Biochemist: The site on this archaeal topoisomerase mixes oily and charged side chains on its helices. How does a minibinder cover the oily ones without stranding the charges?

Target: MFEDWDEWIRSLKKDSKEKLILVEGKKDKKALTMLGIRPEAIITLKGKAMFKIVEEIVDYGKECIILFDLDKKGKELYAEISKLLRRFGIKVDNRYRNFLFKTKLRQIEGILHYLKTIEA

Starting binder: MSDEELEEEFLIYLARRFLADIRRIERQGLSPEEEERQKQAFMRSREGRTKFRLVAEALVAAGRVSASEVDGMTIDQKIDLVRRYLRLRSQ

Co-folded model of the target and the binder:
């Protein structure tokens, strides 16, 4: 379990070297890239069908971190995608998502603004 | 939709994607030797290998073919096995 945001960010940077990071859209990807996460590790849904995304991740074969919005739709997408990924041999690392539930951040696209407000 | 139905729909999707890639190779107007070589490359690729394996495992689990039979198949027989999967699931 991560103790704070500094550990979360540092670990995500390290894990991005060997794991895929799935986010909903380009704004989420931009936010993570501005935190120093390798853009090559970040996959966006980008209007793709769910099965297309799962196909791509299964074909690639790397462990996956999923950072969707924590609203109703994002929770439903997480449940379906994580279930298919696990069923077809992809480990889903949920430590990063679980940490978000302990904070007030609900969308990755807002992480930079959020971090600035809690530092003040 | 049940977890089993979701998994089945995903397998059908993968089978269709596999055959779409095979059809793409077949429509290039290649010599028979070059077509065979491209099909071999696809079947050795992570994409082709993974899709075939998942579909074949579903057929083995359903008792439609044995694992030893699958291991002995030629490339054309493996492609036909994926076509058979789709026929069984479209009924």

Structural biologist: It begins by laying its first and third helices across the site. Every structure and change in binding here is computed, not measured.

Biochemist: What does R17G+L54R do?

Structural biologist: It is predicted to be deleterious. Gly17 gives up the salt bridge to target Glu55, and binder Lys51 loses its bridge to target Asp59. Arg54 still lies against target Phe88 and hydrogen-bonds to its backbone, apparently too little compensation. We keep the start.

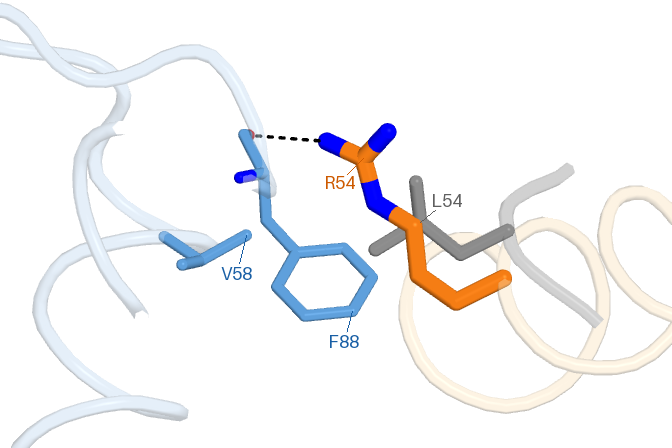
L54R near target Val58 and Phe88, with the old side chain gray, the new one orange and target residues blue. Throughout, dashed lines are the polar contacts of just the one model drawn; the text follows the consensus of the predictions, so the two can differ.

Biochemist: And L6K+F10I+L11R?

Structural biologist: The modelled interaction gets much weaker, with no reliable placement of the binder. In the start, these first-helix residues together cover target Phe51, Val54, Leu84 and Phe88. Adding charges and removing a ring probably suits that oily patch poorly.

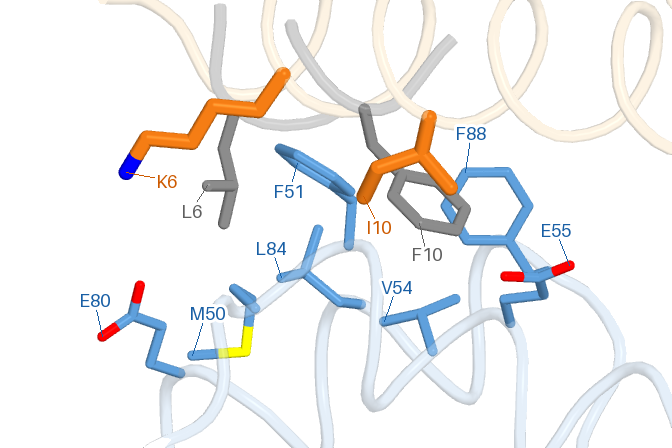
F10I and L6K beside target Phe51, Val54, Leu84 and Phe88.

Biochemist: What about L6H+F10W+Y13L?

Structural biologist: That is expected to hurt badly, and the docking becomes uncertain. Histidine is more polar than leucine, tryptophan is bulkier than phenylalanine, and Leu13 cannot make the tyrosine's hydrogen bond to target Glu55. Any could matter.

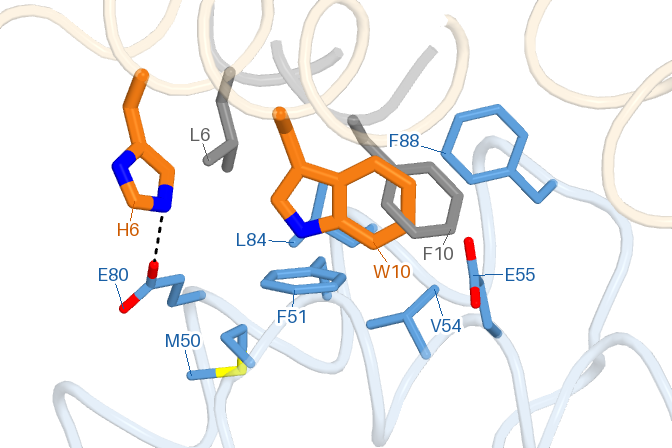
F10W and L6H with target Phe51, Val54, Glu55 and Leu84.

Biochemist: How does R46P+A61E+D80A fare?

Structural biologist: It is predicted to be beneficial and becomes the running best. Pro46 only grazes target Asp59, where arginine hydrogen-bonded to the backbone of target Asp59 and Tyr60. However, Glu61 gains a salt bridge to target Arg87, and binder Glu47 no longer crowds the like-charged Asp59. Position 80 makes no lasting contact either way. Better charge pairing may explain the gain, but no edit is isolated.

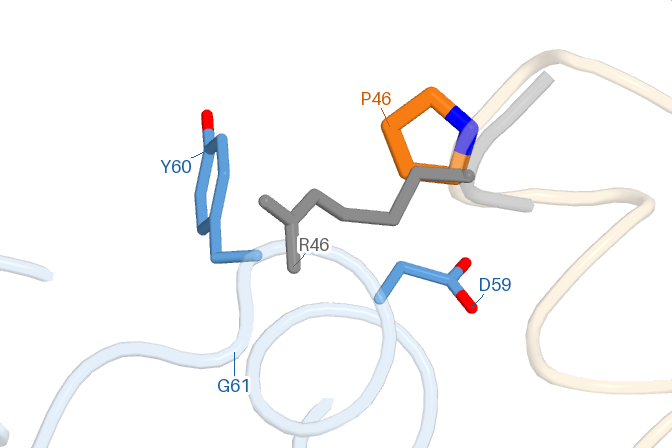
R46P next to target Asp59, Tyr60 and Gly61.

Biochemist: On that background, E7A+T50S+A62Q?

Structural biologist: It is predicted to be neutral, so the running best stands. Ala7 loses the bridge to target Arg87 but still touches target Phe88. Ser50 trades threonine's contact with target Val58 for a hydrogen bond to target Asp59, while position 62 stays clear. Losses and gains may cancel.

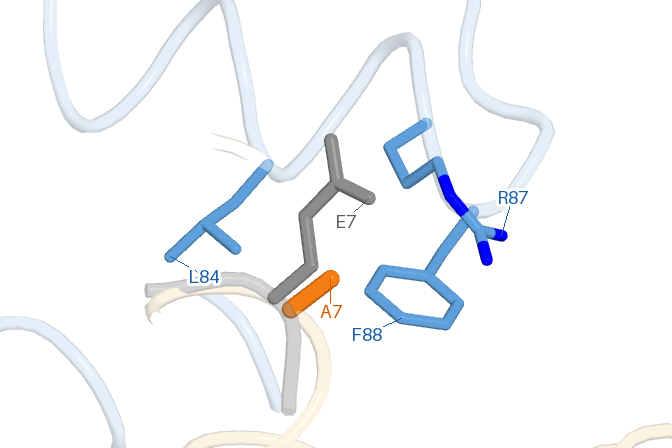
E7A alongside target Leu84, Arg87 and Phe88.

Biochemist: What happens with F10I+T50G+L54V?

Structural biologist: The prediction is strongly harmful, without a trustworthy complex. Each side chain shrinks: binder Phe10 spanned the oily patch, Thr50 met target Val58, and Leu54 met target Phe88. Lost packing is a plausible cause.

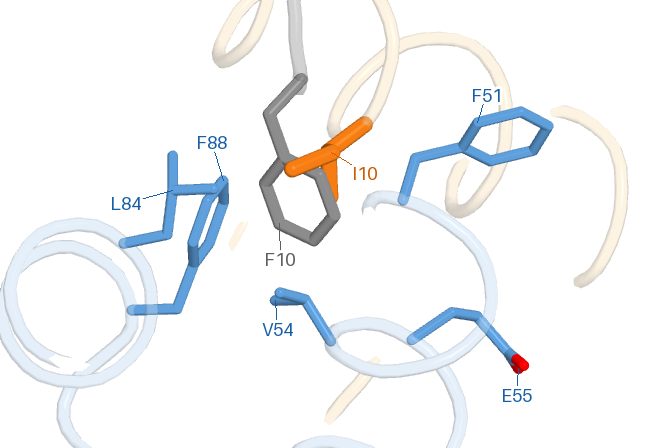
F10I amid target Phe51, Val54, Glu55, Leu84 and Phe88.

Biochemist: And F10I+R17Q+T50I?

Structural biologist: Again the modelled interaction weakens sharply, and no arrangement is convincing. Besides the ring at position 10, this removes the charge that paired with target Glu55 and the hydroxyl at position 50.

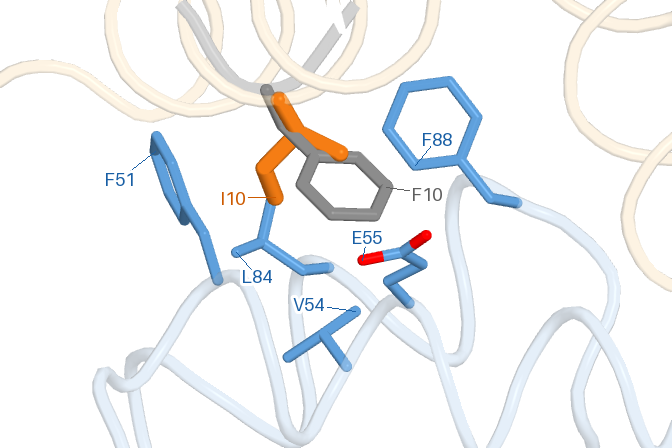
F10I, overlaid on the earlier pose, with target Phe51, Val54 and Phe88.

Biochemist: How about F10R+L14N?

Structural biologist: It is predicted to be highly deleterious, leaving the binder's position unresolved. Arginine would bring charge into the oily patch, and asparagine replaces a leucine that rested against target Glu55. Both reduce the helix's nonpolar face.

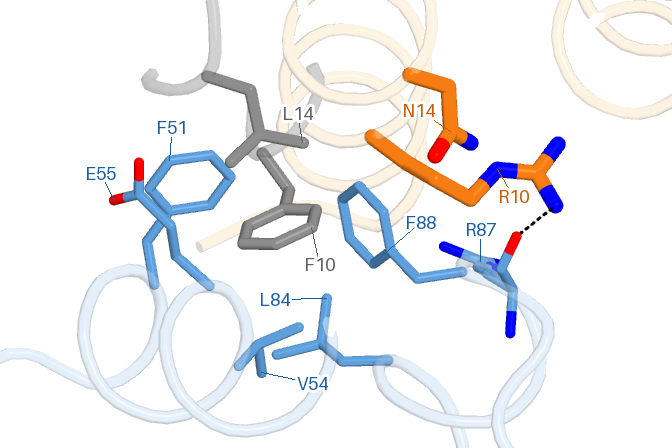
F10R and L14N near target Phe51, Glu55, Arg87 and Phe88.

Biochemist: What of E7K+P46A?

Structural biologist: It is expected to hurt greatly. Lys7 still touches target Arg87 and Phe88, but a salt bridge becomes a meeting of positive charges. Ala46 skims target Asp59 as proline did. Since the design with Ala7 is tolerated, repulsion seems likelier than the missing bridge alone.

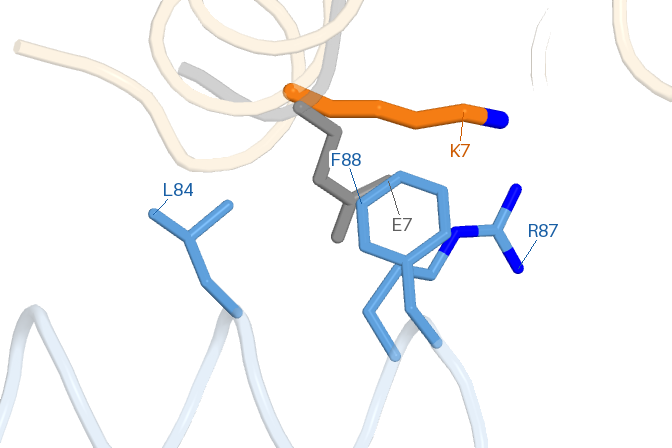
E7K facing target Leu84, Arg87 and Phe88.

Biochemist: And L6A+E7L+R17H?

Structural biologist: The modelled interaction is far weaker, with no dependable geometry. Alanine offers less than leucine did to target Phe51 and Leu84, while the other edits remove the charges that paired with target Arg87 and Glu55.

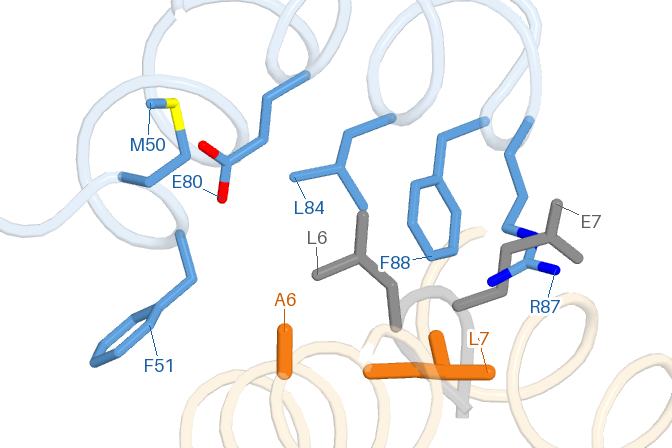
E7L and L6A with target Phe51, Leu84, Arg87 and Phe88.

Biochemist: Where does F10Y+E47D+E61R land?

Structural biologist: It is predicted to be very harmful, and the binder finds no clear seat. Tyrosine adds a hydroxyl in largely oily surroundings, Asp47 keeps an acid where glutamate touched target Asp59, and Arg61 reverses the charge that paired with target Arg87. The blame cannot be divided.

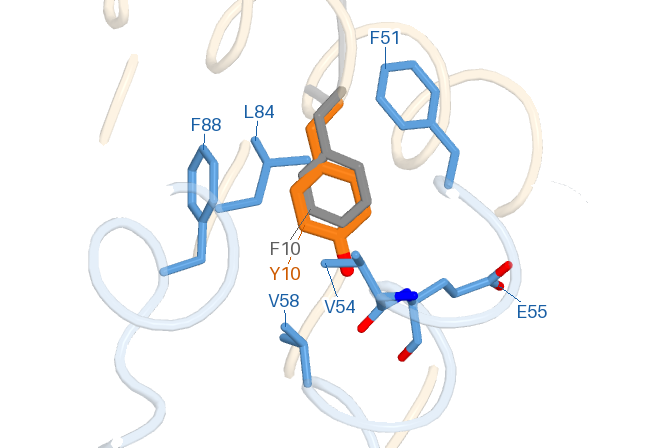
F10Y, superimposed on the earlier pose, among target Phe51, Val54, Val58 and Phe88.

Biochemist: What does E9R+Y13W give?

Structural biologist: A large predicted weakening, with the pose in doubt. Binder Glu9 and Tyr13 both lay against target Phe51. Tryptophan stays aromatic but lacks the hydroxyl for target Glu55, and the charge reversal may also contribute.

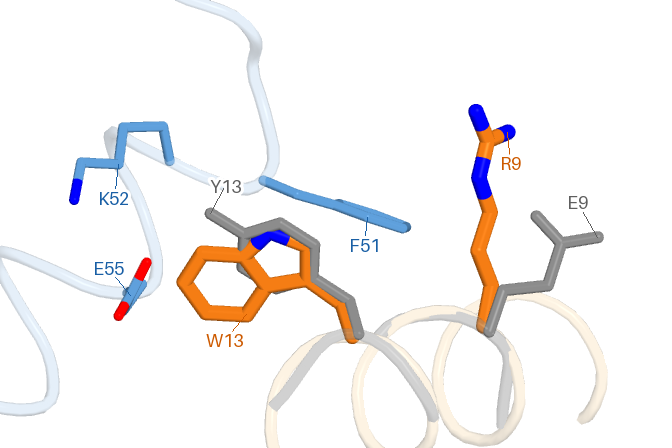
Y13W and E9R, placed on the earlier pose, by target Phe51, Lys52 and Glu55.

Biochemist: And L6W+E47P?

Structural biologist: That is predicted to be helpful and becomes the running best. Trp6 keeps leucine's contacts with target Phe51 and Leu84 and also reaches Val54 and Phe88, suggesting that its broad ring covers the patch better. Pro47 removes an acid beside target Asp59 and adds contact with target Tyr60, as does Pro46. Binder Thr50 now hydrogen-bonds to the Asp59 backbone, and binder Asp3 bridges to target Arg87, although binder Phe10 lets go of Leu84 and Leu11 of Phe88. The edits share the credit.

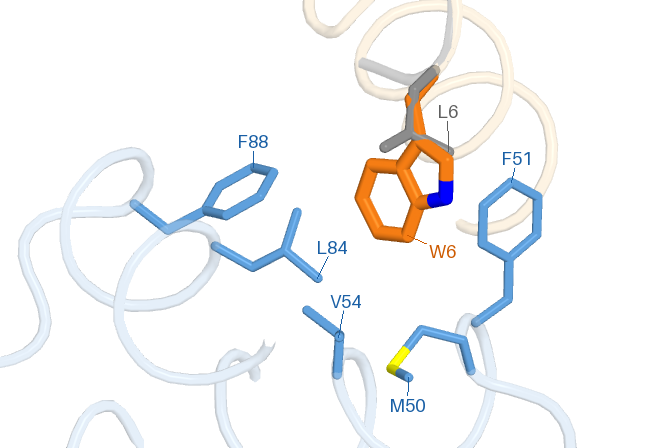
L6W, with the old binder laid onto the new pose, against target Phe51, Val54, Leu84 and Phe88.

Biochemist: From there, E9R+L54V?

Structural biologist: It is expected to hurt severely. Arg9 still meets target Phe51, and Val54 of the binder touches target Phe88, where leucine now only brushed target Val58. But binder Trp6 leaves target Val54 and Phe88 and picks up Met50, so a shifted ring may be the cost.

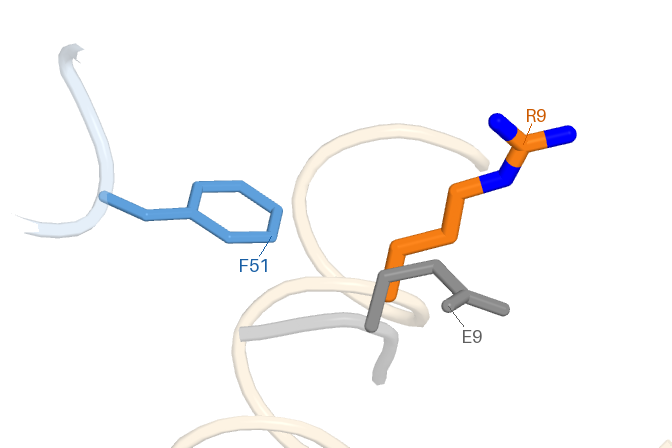
E9R beside target Phe51.

Biochemist: What about F52V+L54V?

Structural biologist: The modelled interaction gets far weaker. Binder position 52 has no stable target contact before or after. The valine at 54 again meets target Phe88 while binder Trp6 loses it, and binder Asp3 loses its bridge to target Arg87. The edits may disturb the binder's own packing, but the contacts don't fully explain the drop.

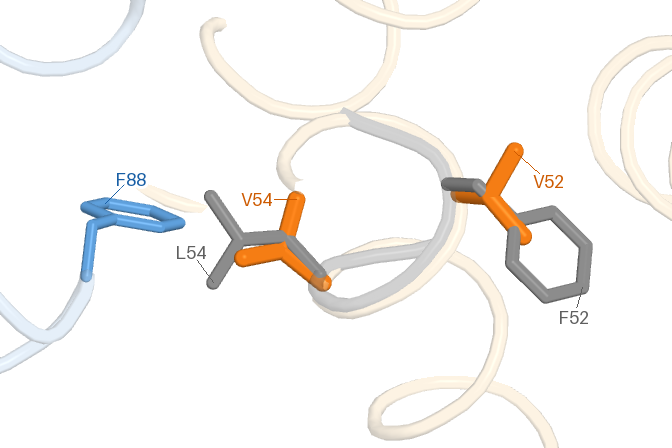
L54V and F52V, with the old binder laid onto the new pose, near target Phe88.

Biochemist: And E7W+P46L+T50I?

Structural biologist: It is predicted to be strongly deleterious, with no credible docking. Trp7 cannot form the salt bridge to target Arg87, Leu46 replaces the proline against target Tyr60, and Ile50 lacks a hydroxyl for the backbone of target Asp59. Extra oily bulk evidently offers no remedy here.

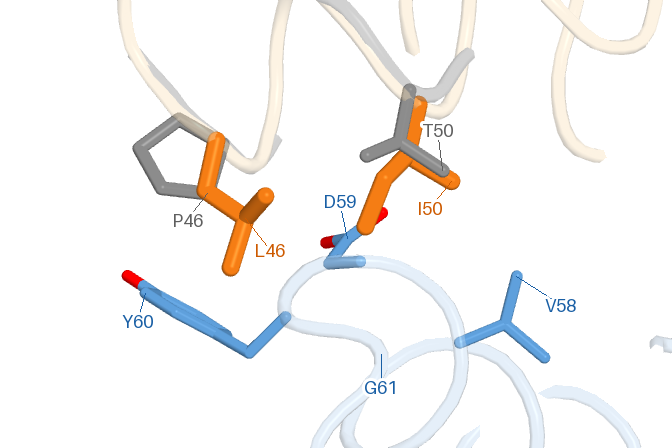
T50I and P46L, set on the earlier pose, by target Val58, Asp59 and Tyr60.

Biochemist: How does Y13F+R17Y do?

Structural biologist: It is expected to hurt considerably, and the placement is unreliable. The edits remove both the hydrogen bond and the salt bridge these positions made to target Glu55. Relieving the charge near target Lys52 apparently cannot compensate.

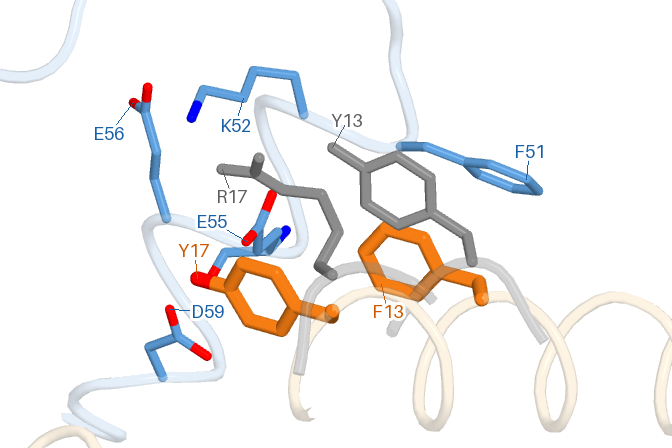
Y13F and R17Y, overlaid on the earlier pose, near target Phe51, Lys52 and Glu55.

Biochemist: Which design is best overall?

Structural biologist: The one carrying R46P+A61E+D80A and L6W+E47P. It is predicted to bind far better than the start, with a confidently modelled interface, though Glu61's bridge is no longer among its steady contacts.

Final binder: MSDEEWEEEFLIYLARRFLADIRRIERQGLSPEEEERQKQAFMRSPPGRTKFRLVAEALVEAGRVSASEVDGMTIDQKIALVRRYLRLRSQ

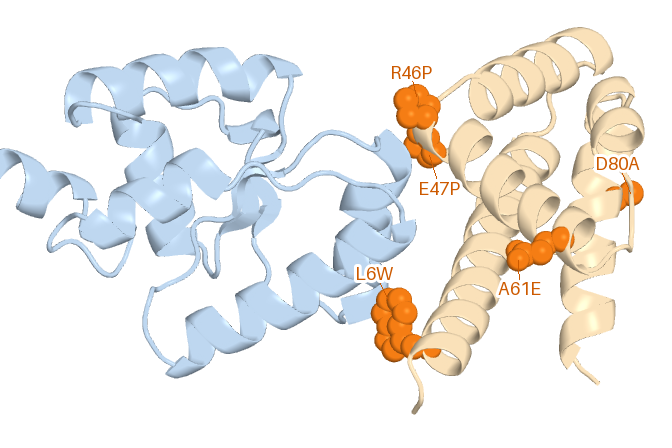
The final complex, with the target pale blue, the binder pale orange and side chains that differ from the start as orange spheres.

Biochemist: So what does this target want?

Structural biologist: The predictions favor binder Trp6 and Phe10 over the patch formed by target Phe51, Val54, Leu84 and Phe88. Around it, they favor complementary partners: binder Tyr13, Arg17 and Lys51 for target Glu55, Lys51 also for target Asp59, and acids at 3 and 7 for target Arg87, though the latter seems dispensable. Prolines at 46 and 47 and a hydroxyl at 50 suit the target's Asp59 and Tyr60 edge.

They disfavor replacing Phe10, small or polar residues at 6, arginine at 9, valine at 54, positive charge facing Arg87, and stripping Glu55 of its partners. Because the edits come in groups, each preference remains an inference.